# Reading a binder's interface with a helix-turn-helix regulator

The target is a helix-turn-helix transcriptional regulator from Cyanophyceae, possibly a single domain of it.

Target sequence: MHTVAEAIRELMELQQMSVRKVSARIAEQHGGSPSGYTQQISRILNDPTYDPTLSTVQKILSALNVSLWQTKTPIEPSALSGEAIAQLTTRLDQLSADVADLKSEMSDLKRMLTTALQREPVSR

Starting binder, a 67-residue helical miniprotein: MSRRERRRRAADIYVSRYLAFFIRQILQALASGNEEDARRFRARYRLLRAFARRGKDEELFRAFLQQ

Backbone model:
């Protein structure tokens, strides 16, 4: 159950784009106030009750040079049924959860190693 | 089947095709070790799925046709 906020945050991280840079680019592409776009994006990222419109999300994606569906090659009709897509979606969610668990375990391990190195410097 | 029902069915089919495409791209990127591409396709997949789950399939399809 990942939100729109997490997807946008990940894309911004991948492109090393701050909220301010994205806002400025939206204003360049569509007109309007960069500060207004900054408030809008900040609300998307930080207010879990805010339900942004598709149009707003598309402007953010355009500023990041990303499209929800645009490809250079047309999408071929899928051999996958709706049931198969649902099953793959479930497995992708399970995989995403497993990756999150692994990241947490790695973080815990790093902390434990840092603590151990501070308590037993080079005397071993 | 009404005109509205036909458009909704078409939109659902199109959104499903893109979800399937993104799943395949994520898996292909992971298999080839391209974590950056996997993250990009996963983000696009999550956004499309989030709006589809909100019942925005027809709006998504209409926006696709305008591009």

The site spans the target's first helix, the stretch from Asp51 to Pro77, and a later helix bearing Leu92. All structures and binding changes here come from computer predictions, not measurements. Substituted residues are always the binder's, and the residues they contact are the target's.

## Round 1: Arg17Ser

Arg17, in the binder's first helix, rests against target Pro77. Does the Arg17Ser variant bind more tightly than the starting design?

Prediction: Yes, more tightly, so it becomes the running best. Serine only grazes Ile75, and binder Tyr45 and Arg49 leave target Thr89. These contacts do not explain the gain.

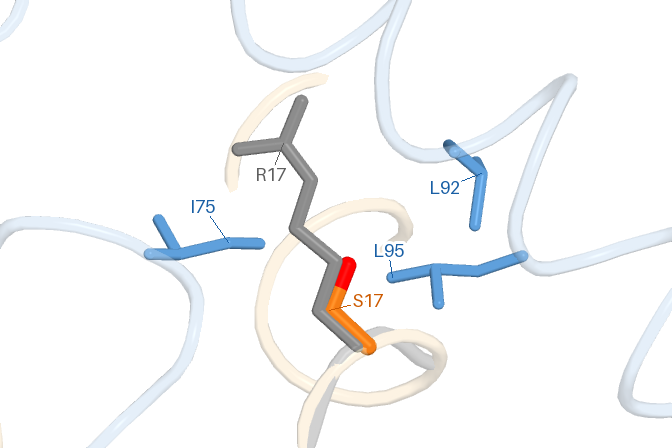
Arg17Ser with target Ile75, Leu92 and Leu95, showing the old side chain in gray, the new in orange and target residues in blue. Each close-up shows one of several predicted models, with close polar atoms joined by dashes; only those that persist from model to model count as bonds in the text.

## Round 2: Arg46Phe and Leu48Trp

In the second helix, Arg46 touches target Thr3 and forms a salt bridge with Glu6, while Leu48 brushes Leu68. Would this variant lose grip?

Prediction: Yes, its grip would loosen. Phenylalanine meets His2; tryptophan lies against Leu68 and Trp69 and hydrogen-bonds to Leu68's backbone. The lost salt bridge may outweigh these gains, though neither substitution is tested alone.

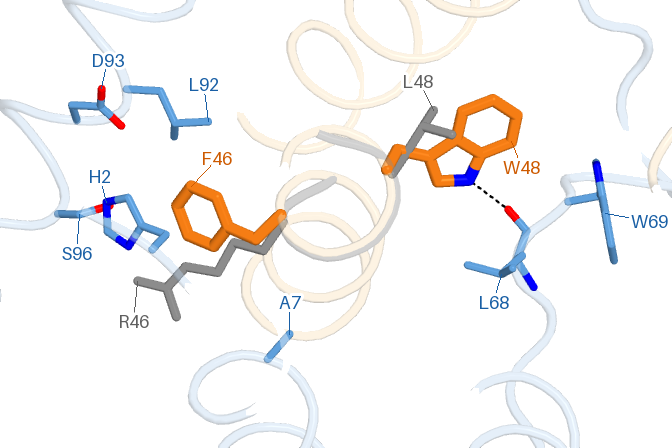
Arg46Phe and Leu48Trp with target His2, Leu68 and Trp69.

## Round 3: Tyr18Glu and Leu27Ala

In the first helix, Tyr18 leans on target Trp69, and Leu27 has no lasting contact. Does this pair make a weaker binder?

Prediction: Not weaker, just equivalent, and the running best stays. The binder shifts, glutamate hydrogen-bonds to Thr71 and the backbone of Gln70, and alanine finds no steady partner. Polar bonds may compensate for the lost ring.

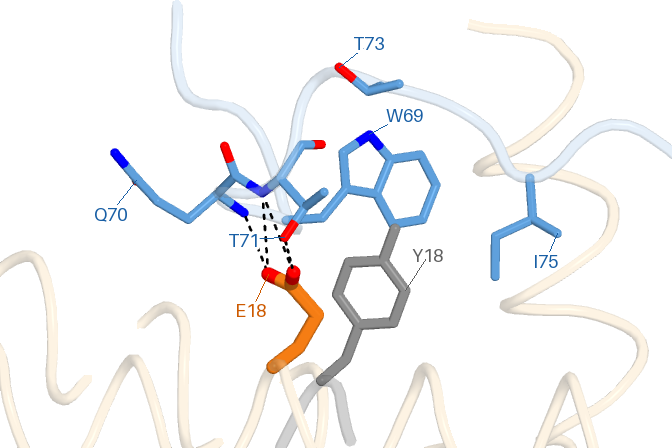
Tyr18Glu with target Trp69, Gln70 and Thr71.

## Round 4: Ile23Ala and Arg39Met

Ile23 has no steady partner here; Arg39 touches target Leu14 and forms salt bridges with Glu10 and Glu13. Is the variant better, worse or equivalent?

Prediction: A worse binder. Alanine remains unpartnered, and methionine keeps only Leu14. Losing the charge beside these glutamates is a plausible cause, but Ile23Ala may contribute.

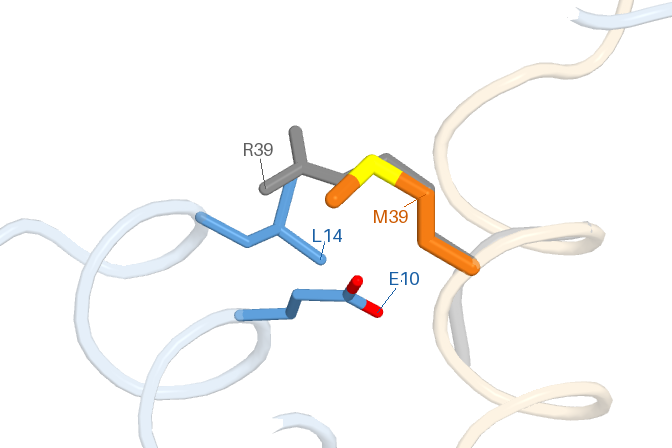
Arg39Met with target Glu10 and Leu14.

## Round 5: Ser17Phe and Arg54His

Ser17 grazes target Ile75, and Arg54 forms a salt bridge with Asp51. Does this pair strengthen or weaken the complex?

Prediction: It weakens it greatly, leaving no reliable bound arrangement. Phenylalanine may be too bulky, or the shorter, mostly neutral histidine may fail to hold Asp51; the two effects cannot be separated.

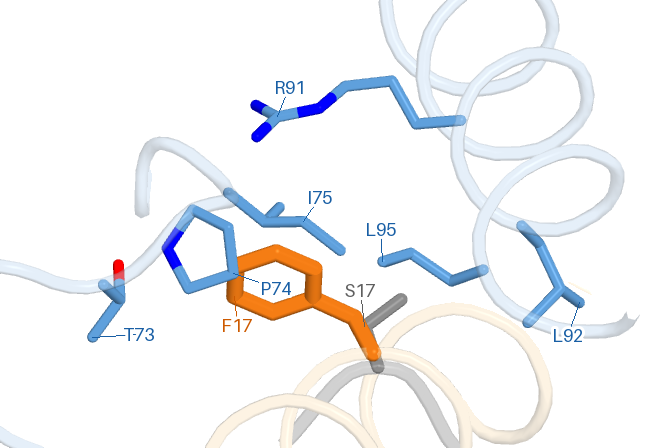
Ser17Phe, overlaid on the earlier design's pose, with target Pro74, Ile75 and Leu95.

## Round 6: Tyr18Gln and Leu47Ile

Tyr18 leans on target Trp69, while Leu47 sits among Val4, Ala7, Leu61 and Leu68. Does this variant bind more tightly than the running best?

Prediction: Yes, more tightly, and both substitutions carry forward. Glutamine touches Ile75 and hydrogen-bonds to Gln70's backbone; isoleucine keeps the hydrophobic patch except Val4. Either could be responsible, especially as glutamate makes a similar backbone bond in round 3 without a net gain.

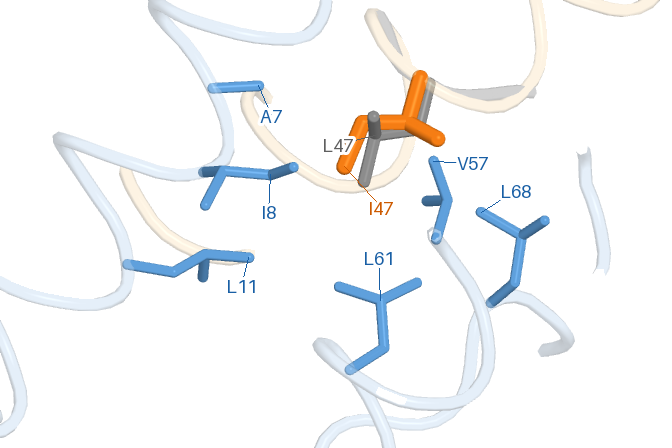
Leu47Ile with target Ala7, Leu61 and Leu68.

## Round 7: Phe64Tyr

Phe64, in the third helix, lies along target Trp69, Thr71, Lys72 and Thr73. Would Phe64Tyr lose grip?

Prediction: No, its grip stays about the same, so phenylalanine remains. Tyrosine keeps Trp69 and Thr71, suggesting that either ring serves.

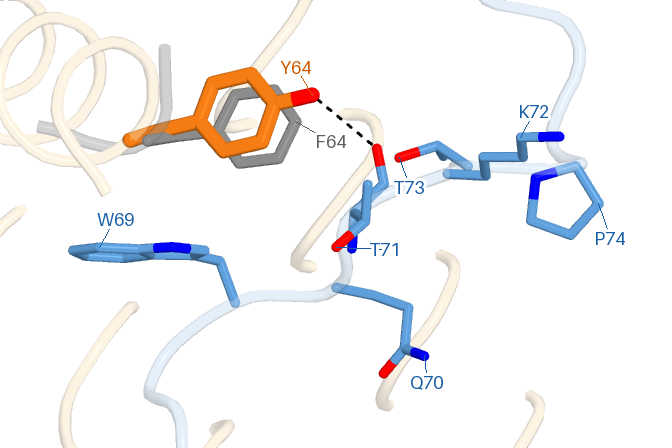
Phe64Tyr with target Trp69, Thr71, Lys72 and Thr73.

## Round 8: Tyr14Lys

Tyr14, in the first helix, rests on target Ile75. Does Tyr14Lys make a weaker binder?

Prediction: Not weaker, just equivalent, and it is not kept. Lysine only skims Trp69, while binder Leu60 and Gln67 gain hydrogen bonds to the target. These may offset the lost packing.

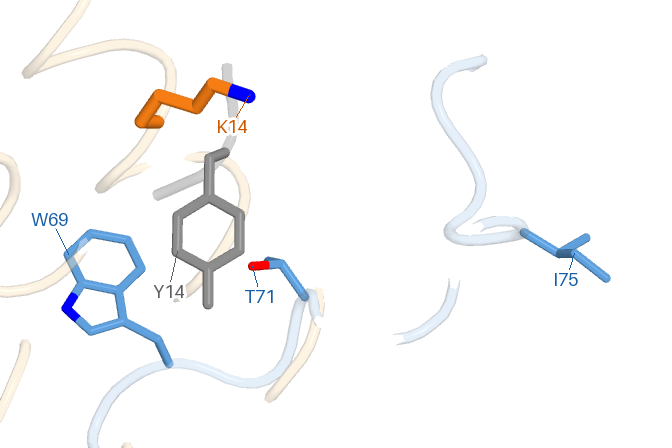
Tyr14Lys with target Trp69 and Ile75.

## Round 9: Tyr14Phe

Tyr14 still rests on target Ile75. Is Tyr14Phe better, worse or equivalent?

Prediction: A better binder, and the new running best. The ring now settles against Trp69. Without a hydroxyl to solvate, phenylalanine probably suits that aromatic surface better than tyrosine, and it offers a flat face that lysine lacks.

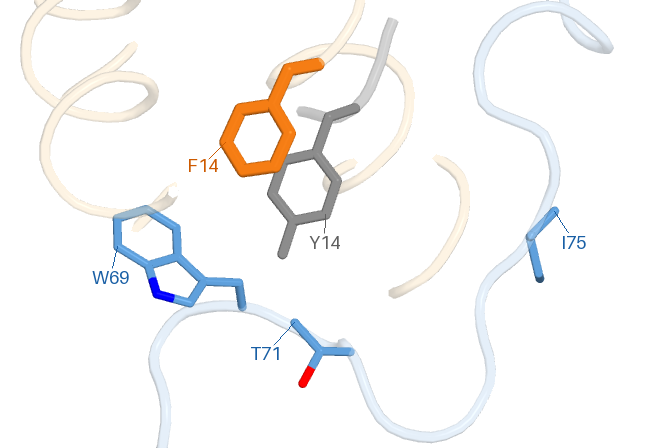
Tyr14Phe with target Trp69 and Ile75.

## Round 10: Arg42Tyr and Leu60Met

Arg42 forms a salt bridge with target Glu10, and Leu60 touches Leu54 and Trp69. Does this pair strengthen or weaken the complex?

Prediction: It weakens it. Methionine keeps both of leucine's partners, whereas tyrosine leaves Glu10 to hydrogen-bond with Ser96. The lost charge pair seems the likelier cause, though this round cannot isolate it.

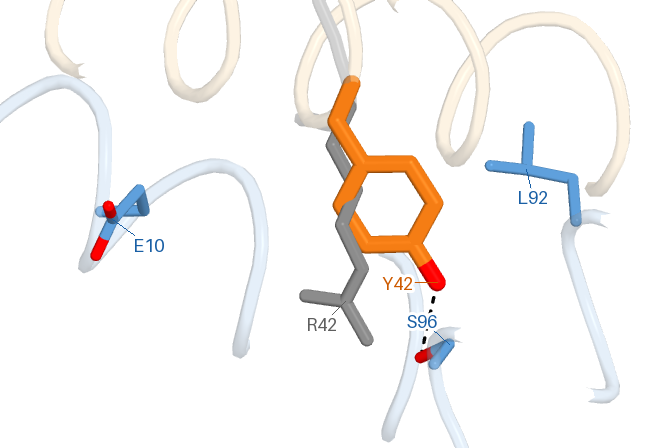
Arg42Tyr with target Glu10 and Ser96.

## Round 11: Leu48Ile

Leu48 now sits against target Leu68. Does the Leu48Ile variant bind more tightly than the running best?

Prediction: No, binding is essentially unchanged, so leucine stays. Isoleucine adds Trp69, but the binder shifts and its Phe22 loses target Leu68. Gains and losses apparently cancel.

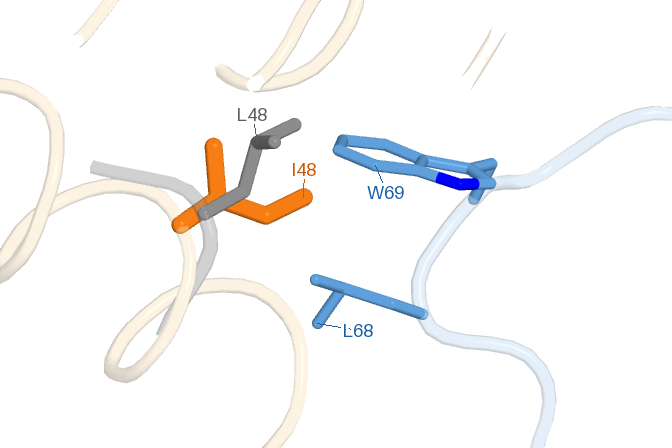
Leu48Ile with target Leu68 and Trp69.

## Round 12: Arg44Ile and Phe64Tyr

Arg44 touches target Val66 and hydrogen-bonds to the backbone of Ser67 and Trp69; Phe64 lies on Trp69. Would this variant lose grip?

Prediction: No, its grip stays about the same, and neither substitution is kept. Isoleucine contacts Val66 and Leu68, and tyrosine contacts Trp69 and Ile75. Hydrophobic packing may make up for the lost hydrogen bonds.

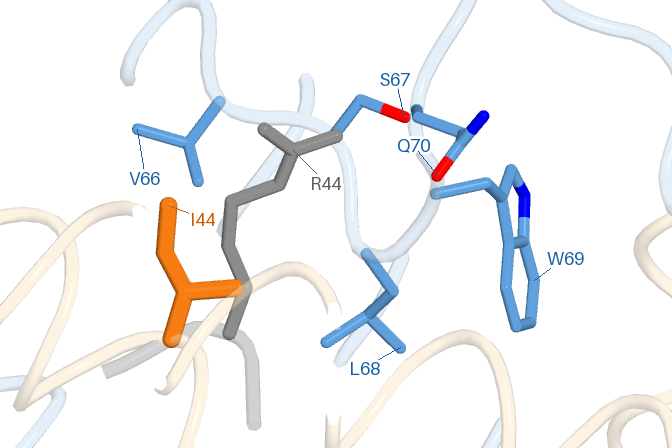
Arg44Ile with target Val66, Ser67, Leu68 and Trp69.

## Round 13: Arg42Tyr

Arg42, still paired with target Glu10, now changes alone. Does Arg42Tyr make a weaker binder?

Prediction: Yes, a weaker binder. Tyrosine touches Ser96 and hydrogen-bonds to Asp93, apparently a poor exchange for arginine's charge. This substitution could by itself account for round 10.

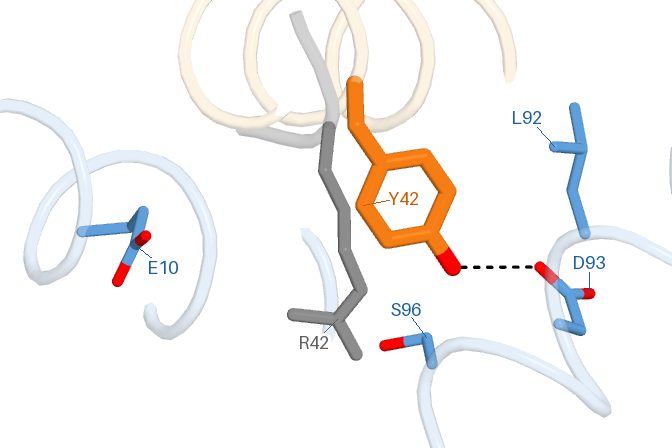
Arg42Tyr with target Glu10, Asp93 and Ser96.

## Round 14: Ser16Asn and Glu36Arg

Ser16 only grazes target Ile85, as Glu36 does Leu14. Is the variant better, worse or equivalent?

Prediction: Equivalent, so the running best stands. Asparagine rests on Ile85, and arginine lies on Leu14, hydrogen-bonding to its backbone. Binder Arg42 loses its salt bridge to target Glu10, perhaps cancelling the gains.

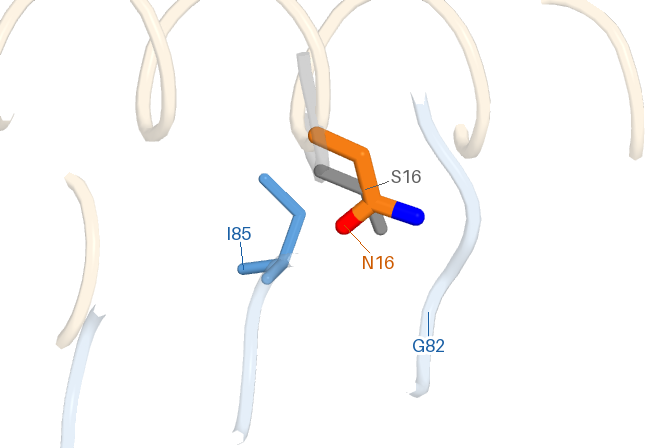
Ser16Asn with target Gly82 and Ile85.

## Round 15: Leu27Met

Leu27 now touches target Leu95. Does Leu27Met strengthen or weaken the complex?

Prediction: Neither, and leucine stays. Methionine holds no steady contact, suggesting that the Leu95 contact contributes little.

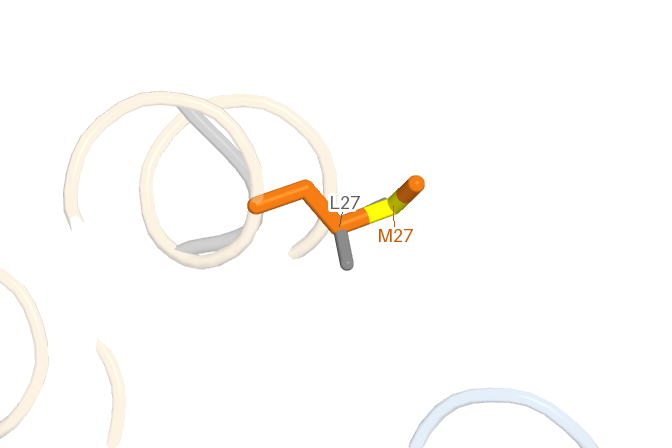
Leu27Met, with no target residue near enough to be drawn.

## Round 16: Glu36Arg

Glu36, in the second helix, brushes target Leu14. Does the Glu36Arg variant bind more tightly than the running best?

Prediction: No, binding is essentially unchanged, and glutamate stays. Arginine lies against Leu14 but forms no salt bridge, which may be why reversing the charge matters little.

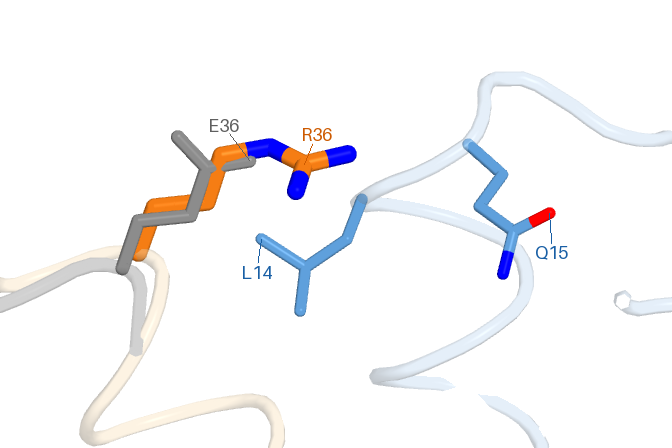
Glu36Arg with target Leu14 and Gln15.

## What the predictions favor

The best design comes from round 9 and carries Tyr14Phe, Arg17Ser, Tyr18Gln and Leu47Ile. It is predicted to bind far better than the start, with a confidently modelled interface.

Final binder: MSRRERRRRAADIFVSSQLAFFIRQILQALASGNEEDARRFRARYRILRAFARRGKDEELFRAFLQQ

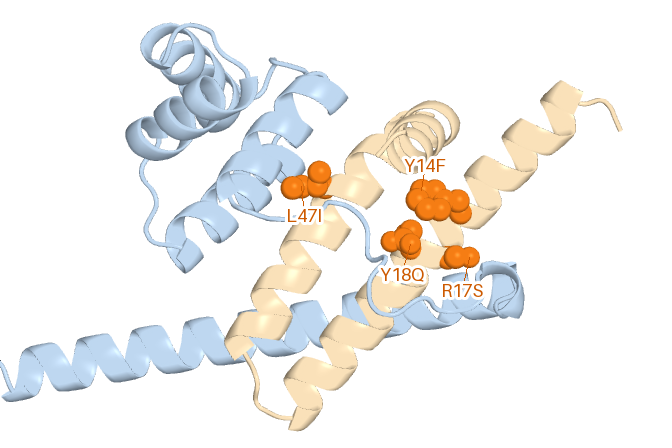
The final complex, with the target pale blue, the binder pale orange and side chains that differ from the start as orange spheres.

The predictions favor hydrophobic cover around target Leu68 and Trp69, supplied by binder Phe14, Phe22, Leu48, Leu60 and Phe64. Binder Ile47 fills the patch at target Ala7 and Leu61, Phe51 covers target Leu54 and Val57, and Ile23, Ile26 and Tyr45 meet target Leu92. In the binder's first helix, they favor phenylalanine at 14 and a small serine at 17, and accommodate a glutamine at 18 that bonds to the target's backbone.

They also favor arginines facing the target's acids: binder Arg39 and Arg42 at Glu10, Arg46 at Glu6, and Arg54 at Asp51. Every variant replacing one of these is predicted to bind less well, although only Arg42 is tested alone. Extra contacts at binder positions 16 and 36 bring no computed gain, and the main thing to avoid is trading those salt bridges for neutral side chains.